Client: What is the target?

Consultant: A myosin heavy chain-like protein from rice, Oryza sativa subsp. japonica, possibly just one domain of it. The site is a helical surface, largely hydrophobic with polar and charged residues alongside.

Client: The target sequence is: MRELVAGNERQRQGLEHRMSELENNLSEIHGSLRVTYTGLHQLAGECGIKSTIPANPDEFSLTSSLAELVTVMEEIPSKHAARIGEETSNGIYTGVCHVLACVRLAHPELDLWKILDQGAVSDARKDVMEEVGDLGESVLSLFEE

The starting minibinder is: NKSFKERAKDFLEDQLEELEKMKEKVKKQLEELEKEEGSEEIEELIKRAEAMLAILDANEAILKIAIRII

Here is the predicted structure of the unmutated complex.
């Protein structure tokens, strides 16, 4: 009689221990998922990916919010909004380098920096910009290929 | 001296390693529960452990994708 009661008590305590272990592991999982989501959300923002996904979703939304965040990153692998800004800046740099290279090839004797530095502060530059406008349009079309 | 993207990748790999550790813990608990005499309480705990593994599997897959695109 006493051994049977003691055996049932040990079985009950074993079940309670297993429940407690699972609950602790679930809490640990949710904590880890939140650290992961928060870190990735911040990193995506620092890379210029703007998202309507909340920075602090509830525990039941963590996995779906993480999947959505990664999907936005995958569908815009170059960060579409930041890419437009970067492509504009890269396009200007590349266009300038293209022109400078062509001038250097055609006229290797020219000191390009000195010419550009003097032109940058010249009052006459504005009038010359209007004069070459049509050429600039033509060169832009050639460059875009 | 690590770039921002290298730090991001290291962070995600660390989190993936944590997921793998948690997955092994839950797998061990599931194996122990499956050895127990069937009861309504044990079956409920098995379902919880299986749900936890499904969550961990889904997040592991998502993180592997994130690491690839970074």
């Amino acid at each position: 009689m006493r051994e049977l009661v003691a055996g049932n008590e040990r079985q009950r305590q074993g079940l309670e221990h297993r429940m407690s272990e699972l609950e602790n592991n679930l809490s640990e999982i949710h904590g880890s998922l939140r650290v992961t989501y928060t870190g990735l959300h911040q990193l995506a923002g620092e890379c210029g990916i703007k998202s309507t996904i909340p920075a602090n979703p509830d525990e039941f939304s963590l996995t779906s919010s993480l999947a959505e965040l990664v999907t936005v990153m995958e569908e815009i692998p170059s960060k579409h909004a930041a890419r437009i800004g970067e492509e504009t800046s890269n396009g200007i740099y590349t266009g300038v380098c293209h022109v400078l290279a062509c001038v250097r090839l055609a006229h290797p004797e020219l000191d390009l920096w000195k010419i550009l530095d003097q032109g940058a502060v010249s009052d006459a530059r504005k009038d010359v910009m209007e004069e070459v406008g049509d050429l600039g349009e033509s060169v832009l079309s050639l460059f875009e290929e | 001296n690590k770039s921002f993207k290298e730090r991001a990748k290291d962070f995600l790999e660390d989190q993936l390693e944590e997921l793998e550790k948690m997955k092994e813990k839950v797998k061990k608990q599931l194996e122990e529960l499956e050895k127990e005499e069937g009861s309504e309480e044990i079956e409920e705990l098995i379902k919880r452990a299986e749900a936890m593994l499904a969550i961990l599997d889904a997040n592991e897959a998502i993180l592997k994708i994130a690491i690839r695109i970074i």

How do they fit together?

Consultant: The binder lays two helices along the site. Every structure and change in binding here is a prediction, not a measurement. Each mutant is compared with the working design, the best so far.

Client: Is M52I with A66K a favourable change for predicted binding?

Consultant: No, strongly unfavourable, and no reliable pose emerges. Binder Met52 lies against target Leu22, Asn25, Leu26 and Ile29, and binder Ala66 against target Val70. A branched isoleucine or a long, charged lysine may fit these spots poorly, but either could be responsible.

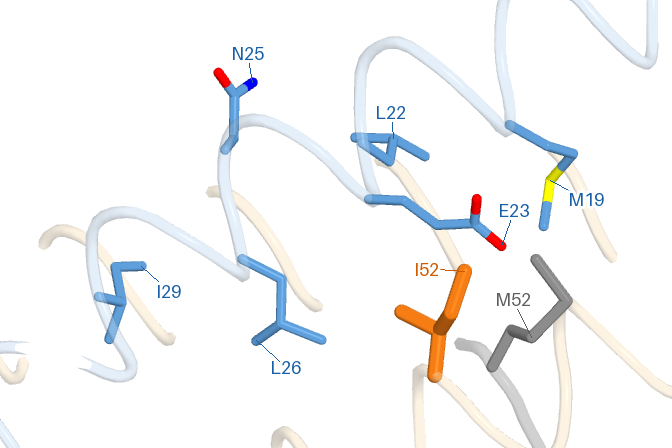
M52I near target Leu22, Asn25, Leu26 and Ile29, with the old side chain gray, the new one orange and target residues blue. These views use one predicted model apiece and draw its polar contacts as dashes; a bond that most other predictions lack is treated as absent in the text.

Client: Would R48W with I69F tighten or loosen the predicted grip?

Consultant: Neither, likely. Binder Arg48 only grazes target Glu23, whereas tryptophan covers Met19, Leu22, Glu23 and Leu26. Phenylalanine at 69 adds target Val70 to isoleucine's contacts with Met73 and Glu74. The extra coverage brings no evident gain.

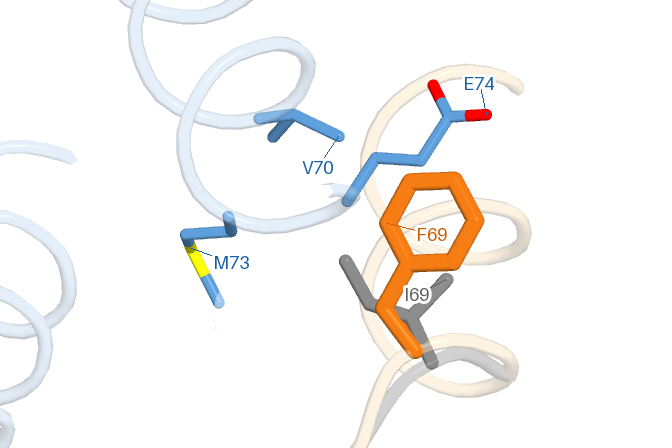
I69F beside target Val70, Met73 and Glu74.

Client: What happens to binding if we go with E32D and I69R?

Consultant: It is predicted to stay roughly unchanged. Either acid at binder position 32 hardly reaches target Arg18. Arginine at 69 gives up target Met73 for a salt bridge with Glu74 and a hydrogen bond to Val70's backbone, perhaps an even trade.

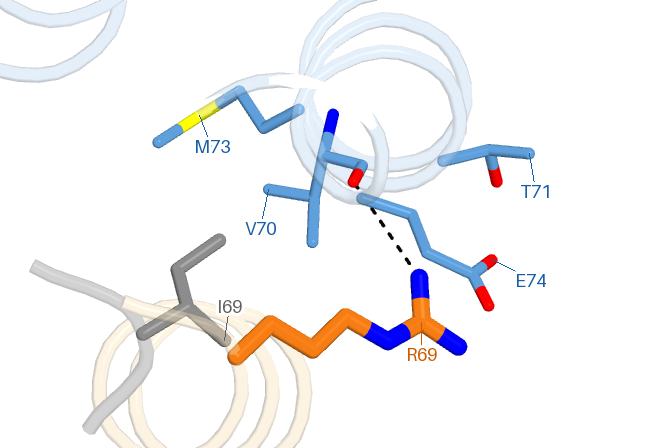
I69R beside target Val70, Met73 and Glu74.

Client: Is modelled binding diminished in the K25N, L45Y mutant?

Consultant: Yes, diminished. Binder Lys25's salt bridge with target Glu28 gives way to a hydrogen bond with the target's Asn25. Tyrosine at 45 keeps leucine's contacts with target Met19 and Leu22 and adds Leu15. The lost charge pair or the bulkier ring could be the cost.

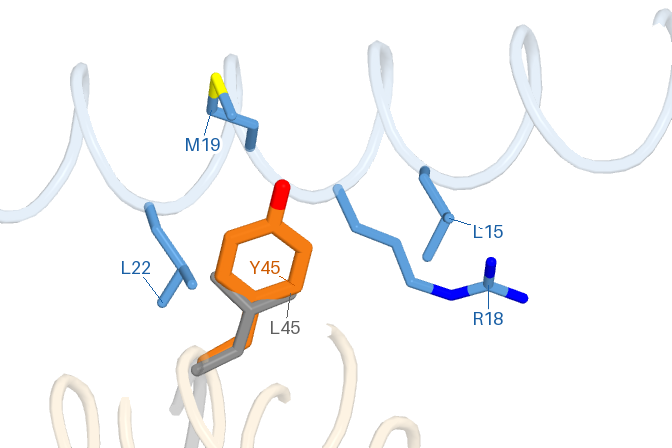
L45Y among target Leu15, Arg18, Met19 and Leu22.

Client: Is K21R with M52N favourable for predicted binding?

Consultant: Yes, favourable, and this becomes the working design. Binder Lys21 has no lasting target contact, but arginine forms a salt bridge with target Glu28. Asparagine at 52 touches fewer residues than methionine, yet keeps target Leu26 and Ile29 and hydrogen-bonds to Leu22's backbone. Binder Val26, Arg48 and Ala49 also gain contacts. Either new polar bond may help.

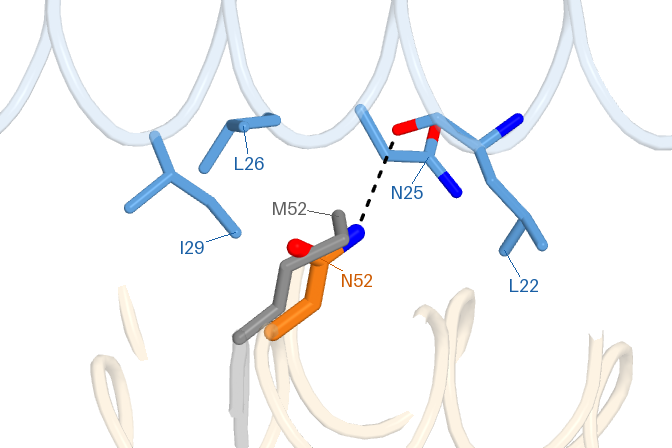
M52N beside target Leu22, Asn25, Leu26 and Ile29.

Client: Would Q29F with A49L tighten or loosen the modelled grip?

Consultant: Loosen it greatly, leaving no trustworthy pose. Binder Gln29 hydrogen-bonds to target Asn25, and binder Ala49 rests on target Leu22. Phenylalanine cannot make that bond, and both replacements add bulk, so crowding is plausible.

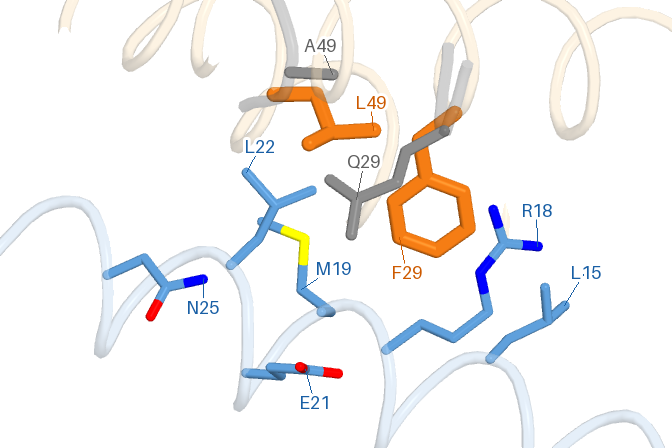
Q29F and A49L near target Glu21, Leu22 and Asn25.

Client: What happens if we go with F4W and R48M?

Consultant: Nothing really; predicted binding is about the same. Tryptophan at 4 touches the same target residues as phenylalanine: Leu43, Cys47, Ile76 and His80. Methionine at 48 keeps arginine's contact with target Met19 and adds Leu22, without apparent benefit.

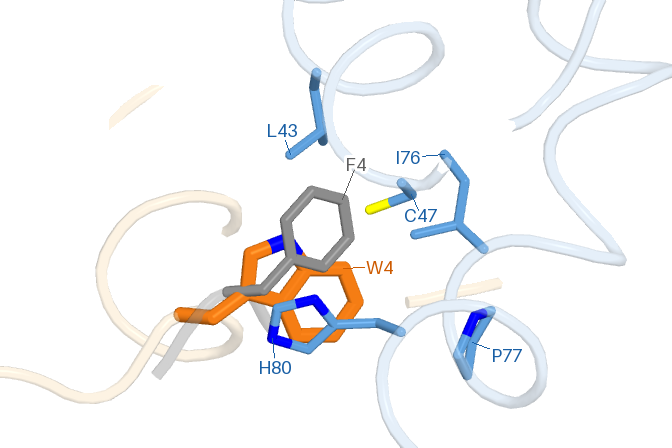
F4W beside target Leu43, Cys47, Ile76 and His80.

Client: Is predicted binding diminished in the F11V, I69N mutant?

Consultant: No, it is essentially undiminished. Binder Phe11 covers target Val35, Thr36 and Gly39, while the smaller valine touches Leu40 instead. Asparagine at 69 loses target Met73 but hydrogen-bonds to Glu74. A new hydrogen bond from binder Gln15 to target Ser32 may help offset the lost packing.

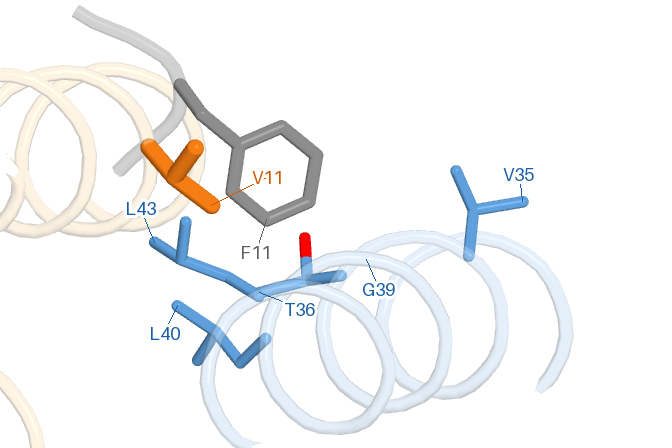
F11V near target Val35, Thr36, Gly39 and Leu40.

Client: Is F4W with I65H favourable for predicted binding?

Consultant: Yes, favourable, and both replacements join the working design. Tryptophan at 4 now hydrogen-bonds to target Leu43's backbone, which phenylalanine's ring cannot do, and touches Met73 in place of His80. Binder Ile65 only brushes target Val70, whereas histidine hydrogen-bonds to Glu74. F4W brings no gain alongside R48M, so histidine may matter, but neither replacement is tested alone.

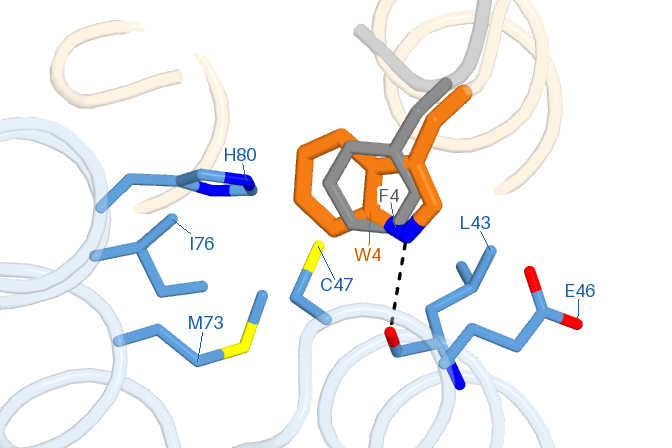
F4W among target Leu43, Cys47, Met73 and Ile76.

Client: Would L12I with M22I tighten or loosen the predicted grip?

Consultant: Probably neither. Isoleucine at 12 meets target Leu40 just as leucine does. At 22, the shorter isoleucine keeps target Glu28 and Ile29 but loses methionine's contact with Ser32. Both replacements stay hydrophobic, which may be enough here.

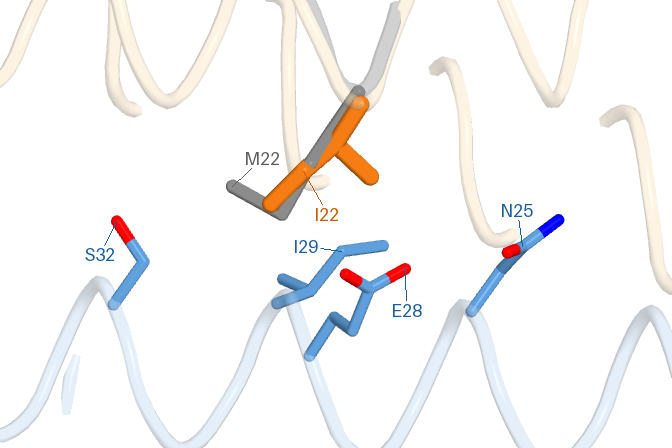
M22I beside target Glu28, Ile29 and Ser32.

Client: What happens if we go with F11V and M22I?

Consultant: Predicted binding gets much weaker. Valine at 11 leaves target Val35 and Gly39, touching Thr36 and Leu40, and isoleucine at 22 again misses target Ser32. Binder Trp4 loses its backbone hydrogen bond, and binder Asn52 and Leu63 lose contact with target Ile29 and Thr36, respectively. Each replacement is tolerated in another pairing, so shortening both side chains may remove too much support.

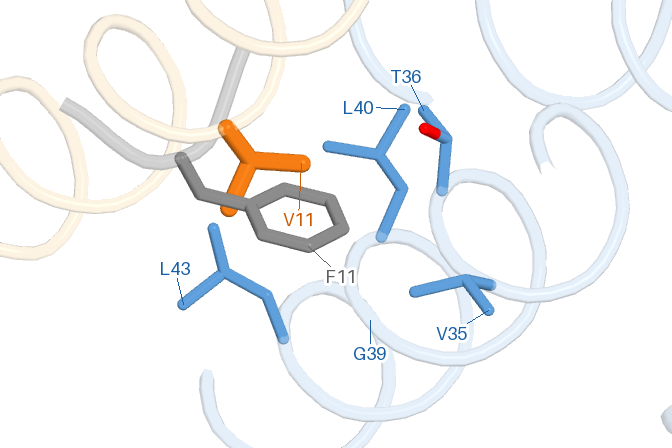
F11V near target Val35, Thr36, Gly39 and Leu40.

Client: Is modelled binding diminished in the F11V, E32D mutant?

Consultant: Yes, diminished. Valine at 11 again trades target Val35 and Gly39 for Leu40. Binder Trp4 comes away from target Leu43, and binder Met22 from target Ser32. Neither acid at binder position 32 holds a target contact, so any part it plays is unexplained.

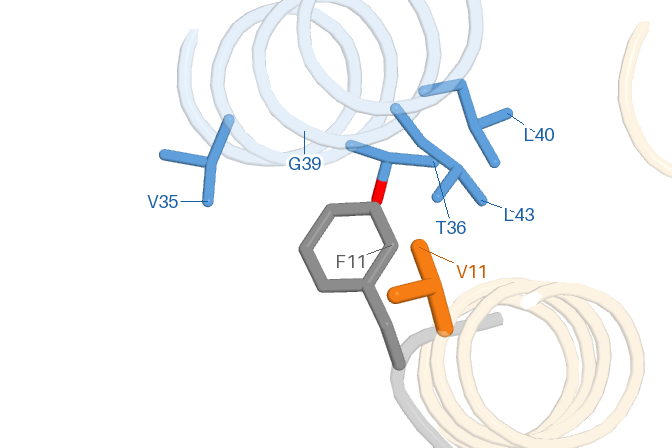
F11V with target Val35, Thr36, Gly39 and Leu40.

Client: Is M22I with V26T favourable for predicted binding?

Consultant: Neutral, neither favourable nor harmful. Isoleucine at 22 again loses target Ser32. Binder Val26 scarcely meets target Asn25, while threonine hydrogen-bonds to it, as binder Asn52 now does. Binder Gln29 loses its own bond to that residue, so the changes may cancel.

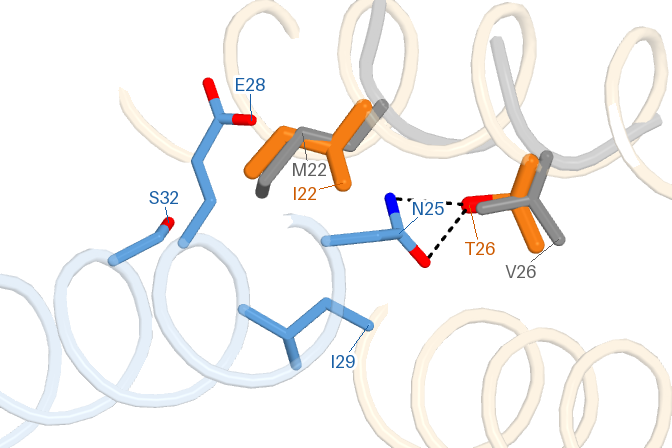
M22I and V26T near target Asn25, Glu28, Ile29 and Ser32.

Client: Would F11V with L12I tighten or loosen the modelled grip?

Consultant: Neither, likely. Valine at 11 again gives up target Val35 and Gly39, and it shares Leu40 with isoleucine at 12. Binder Trp4 leaves target Leu43, as in the F11V, E32D mutant, so that loss alone cannot explain the different outcomes. Binder Arg7 picks up target Leu43 here, possibly compensating.

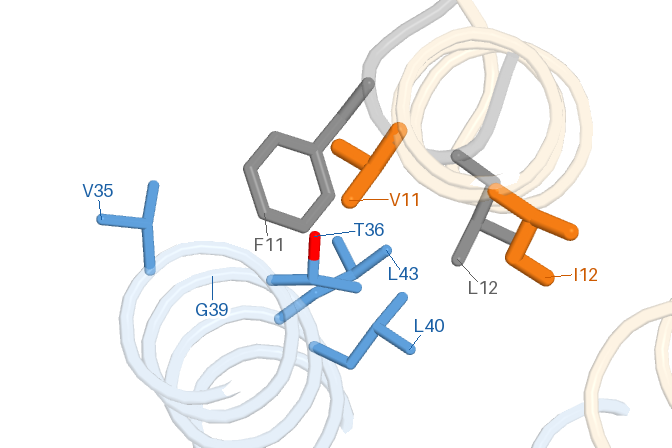
F11V and L12I near target Val35, Thr36, Gly39 and Leu40.

Client: What happens if we go with L12I and V26T?

Consultant: Predicted binding is roughly unchanged. Isoleucine at 12 preserves the contact with target Leu40. Threonine at 26, like valine, only skims target Asn25 this time, so its hydrogen bond seems undependable.

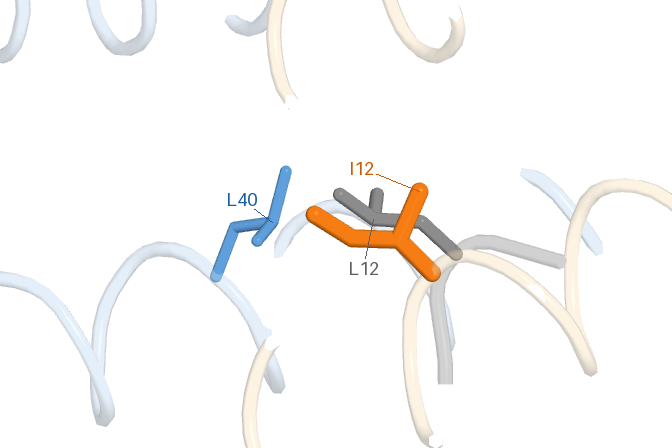
L12I beside target Leu40.

Client: Is predicted binding diminished in the R7L, A49L mutant?

Consultant: Yes, diminished. Leucine at 7 forfeits arginine's salt bridge with target Glu46 and finds no stable contact. Leucine at 49 still touches target Leu22, but binder Asn52 loses its hydrogen bond to that residue's backbone. Both mutants containing A49L fare worse, which suggests limited room, though its partners could be responsible.

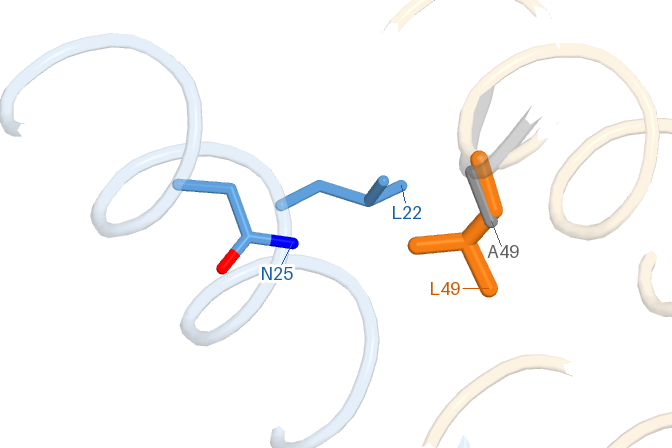
A49L near target Leu22 and Asn25.

Client: Which design comes out best overall?

Consultant: The one carrying F4W, K21R, M52N and I65H. It is predicted to bind far better than the start, and its interface is modelled with confidence. Its sequence is: NKSWKERAKDFLEDQLEELERMKEKVKKQLEELEKEEGSEEIEELIKRAEANLAILDANEAILKHAIRII

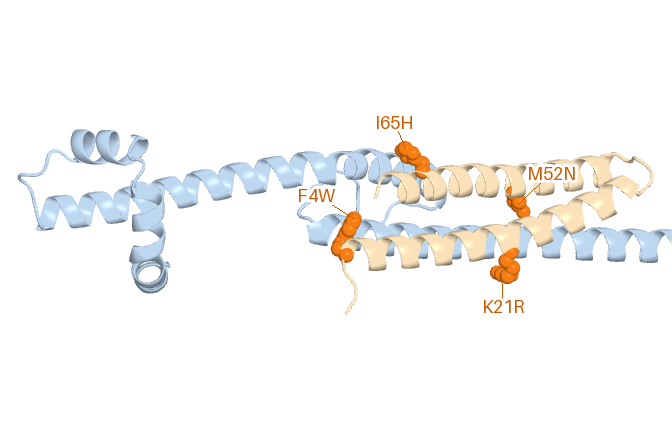
The whole final complex, with the target pale blue, the binder pale orange and side chains that differ from the start as orange spheres.

Client: What does this target want from a binder?

Consultant: The predictions favour hydrophobic packing supported by well-placed polar bonds. On the binder's first helix, that means an aromatic at 4 against target Leu43 and Cys47, phenylalanine at 11 over Val35, Thr36 and Gly39, and aliphatic side chains at 12 and 22 against Leu40 and Ile29. On the second, binder Leu45, Leu56 and Ile62 cover target Leu22, Ile29 and Val70, respectively.

Positive side chains suit the target's acids: binder Arg7 faces Glu46, while Arg21 and Lys25 face Glu28. The favoured hydrogen bonds include binder Asn52 to target Leu22's backbone and binder His65 to target Glu74. Binder positions 48 and 69 accept varied side chains without clear gain.

Because the replacements come in pairs, the cautions are tentative. The predictions favour keeping alanine at binder positions 49 and 66, Gln29 and Leu45 unenlarged, and the salt bridges intact, while avoiding isoleucine at 52 and the shortening of Phe11 and Met22 together.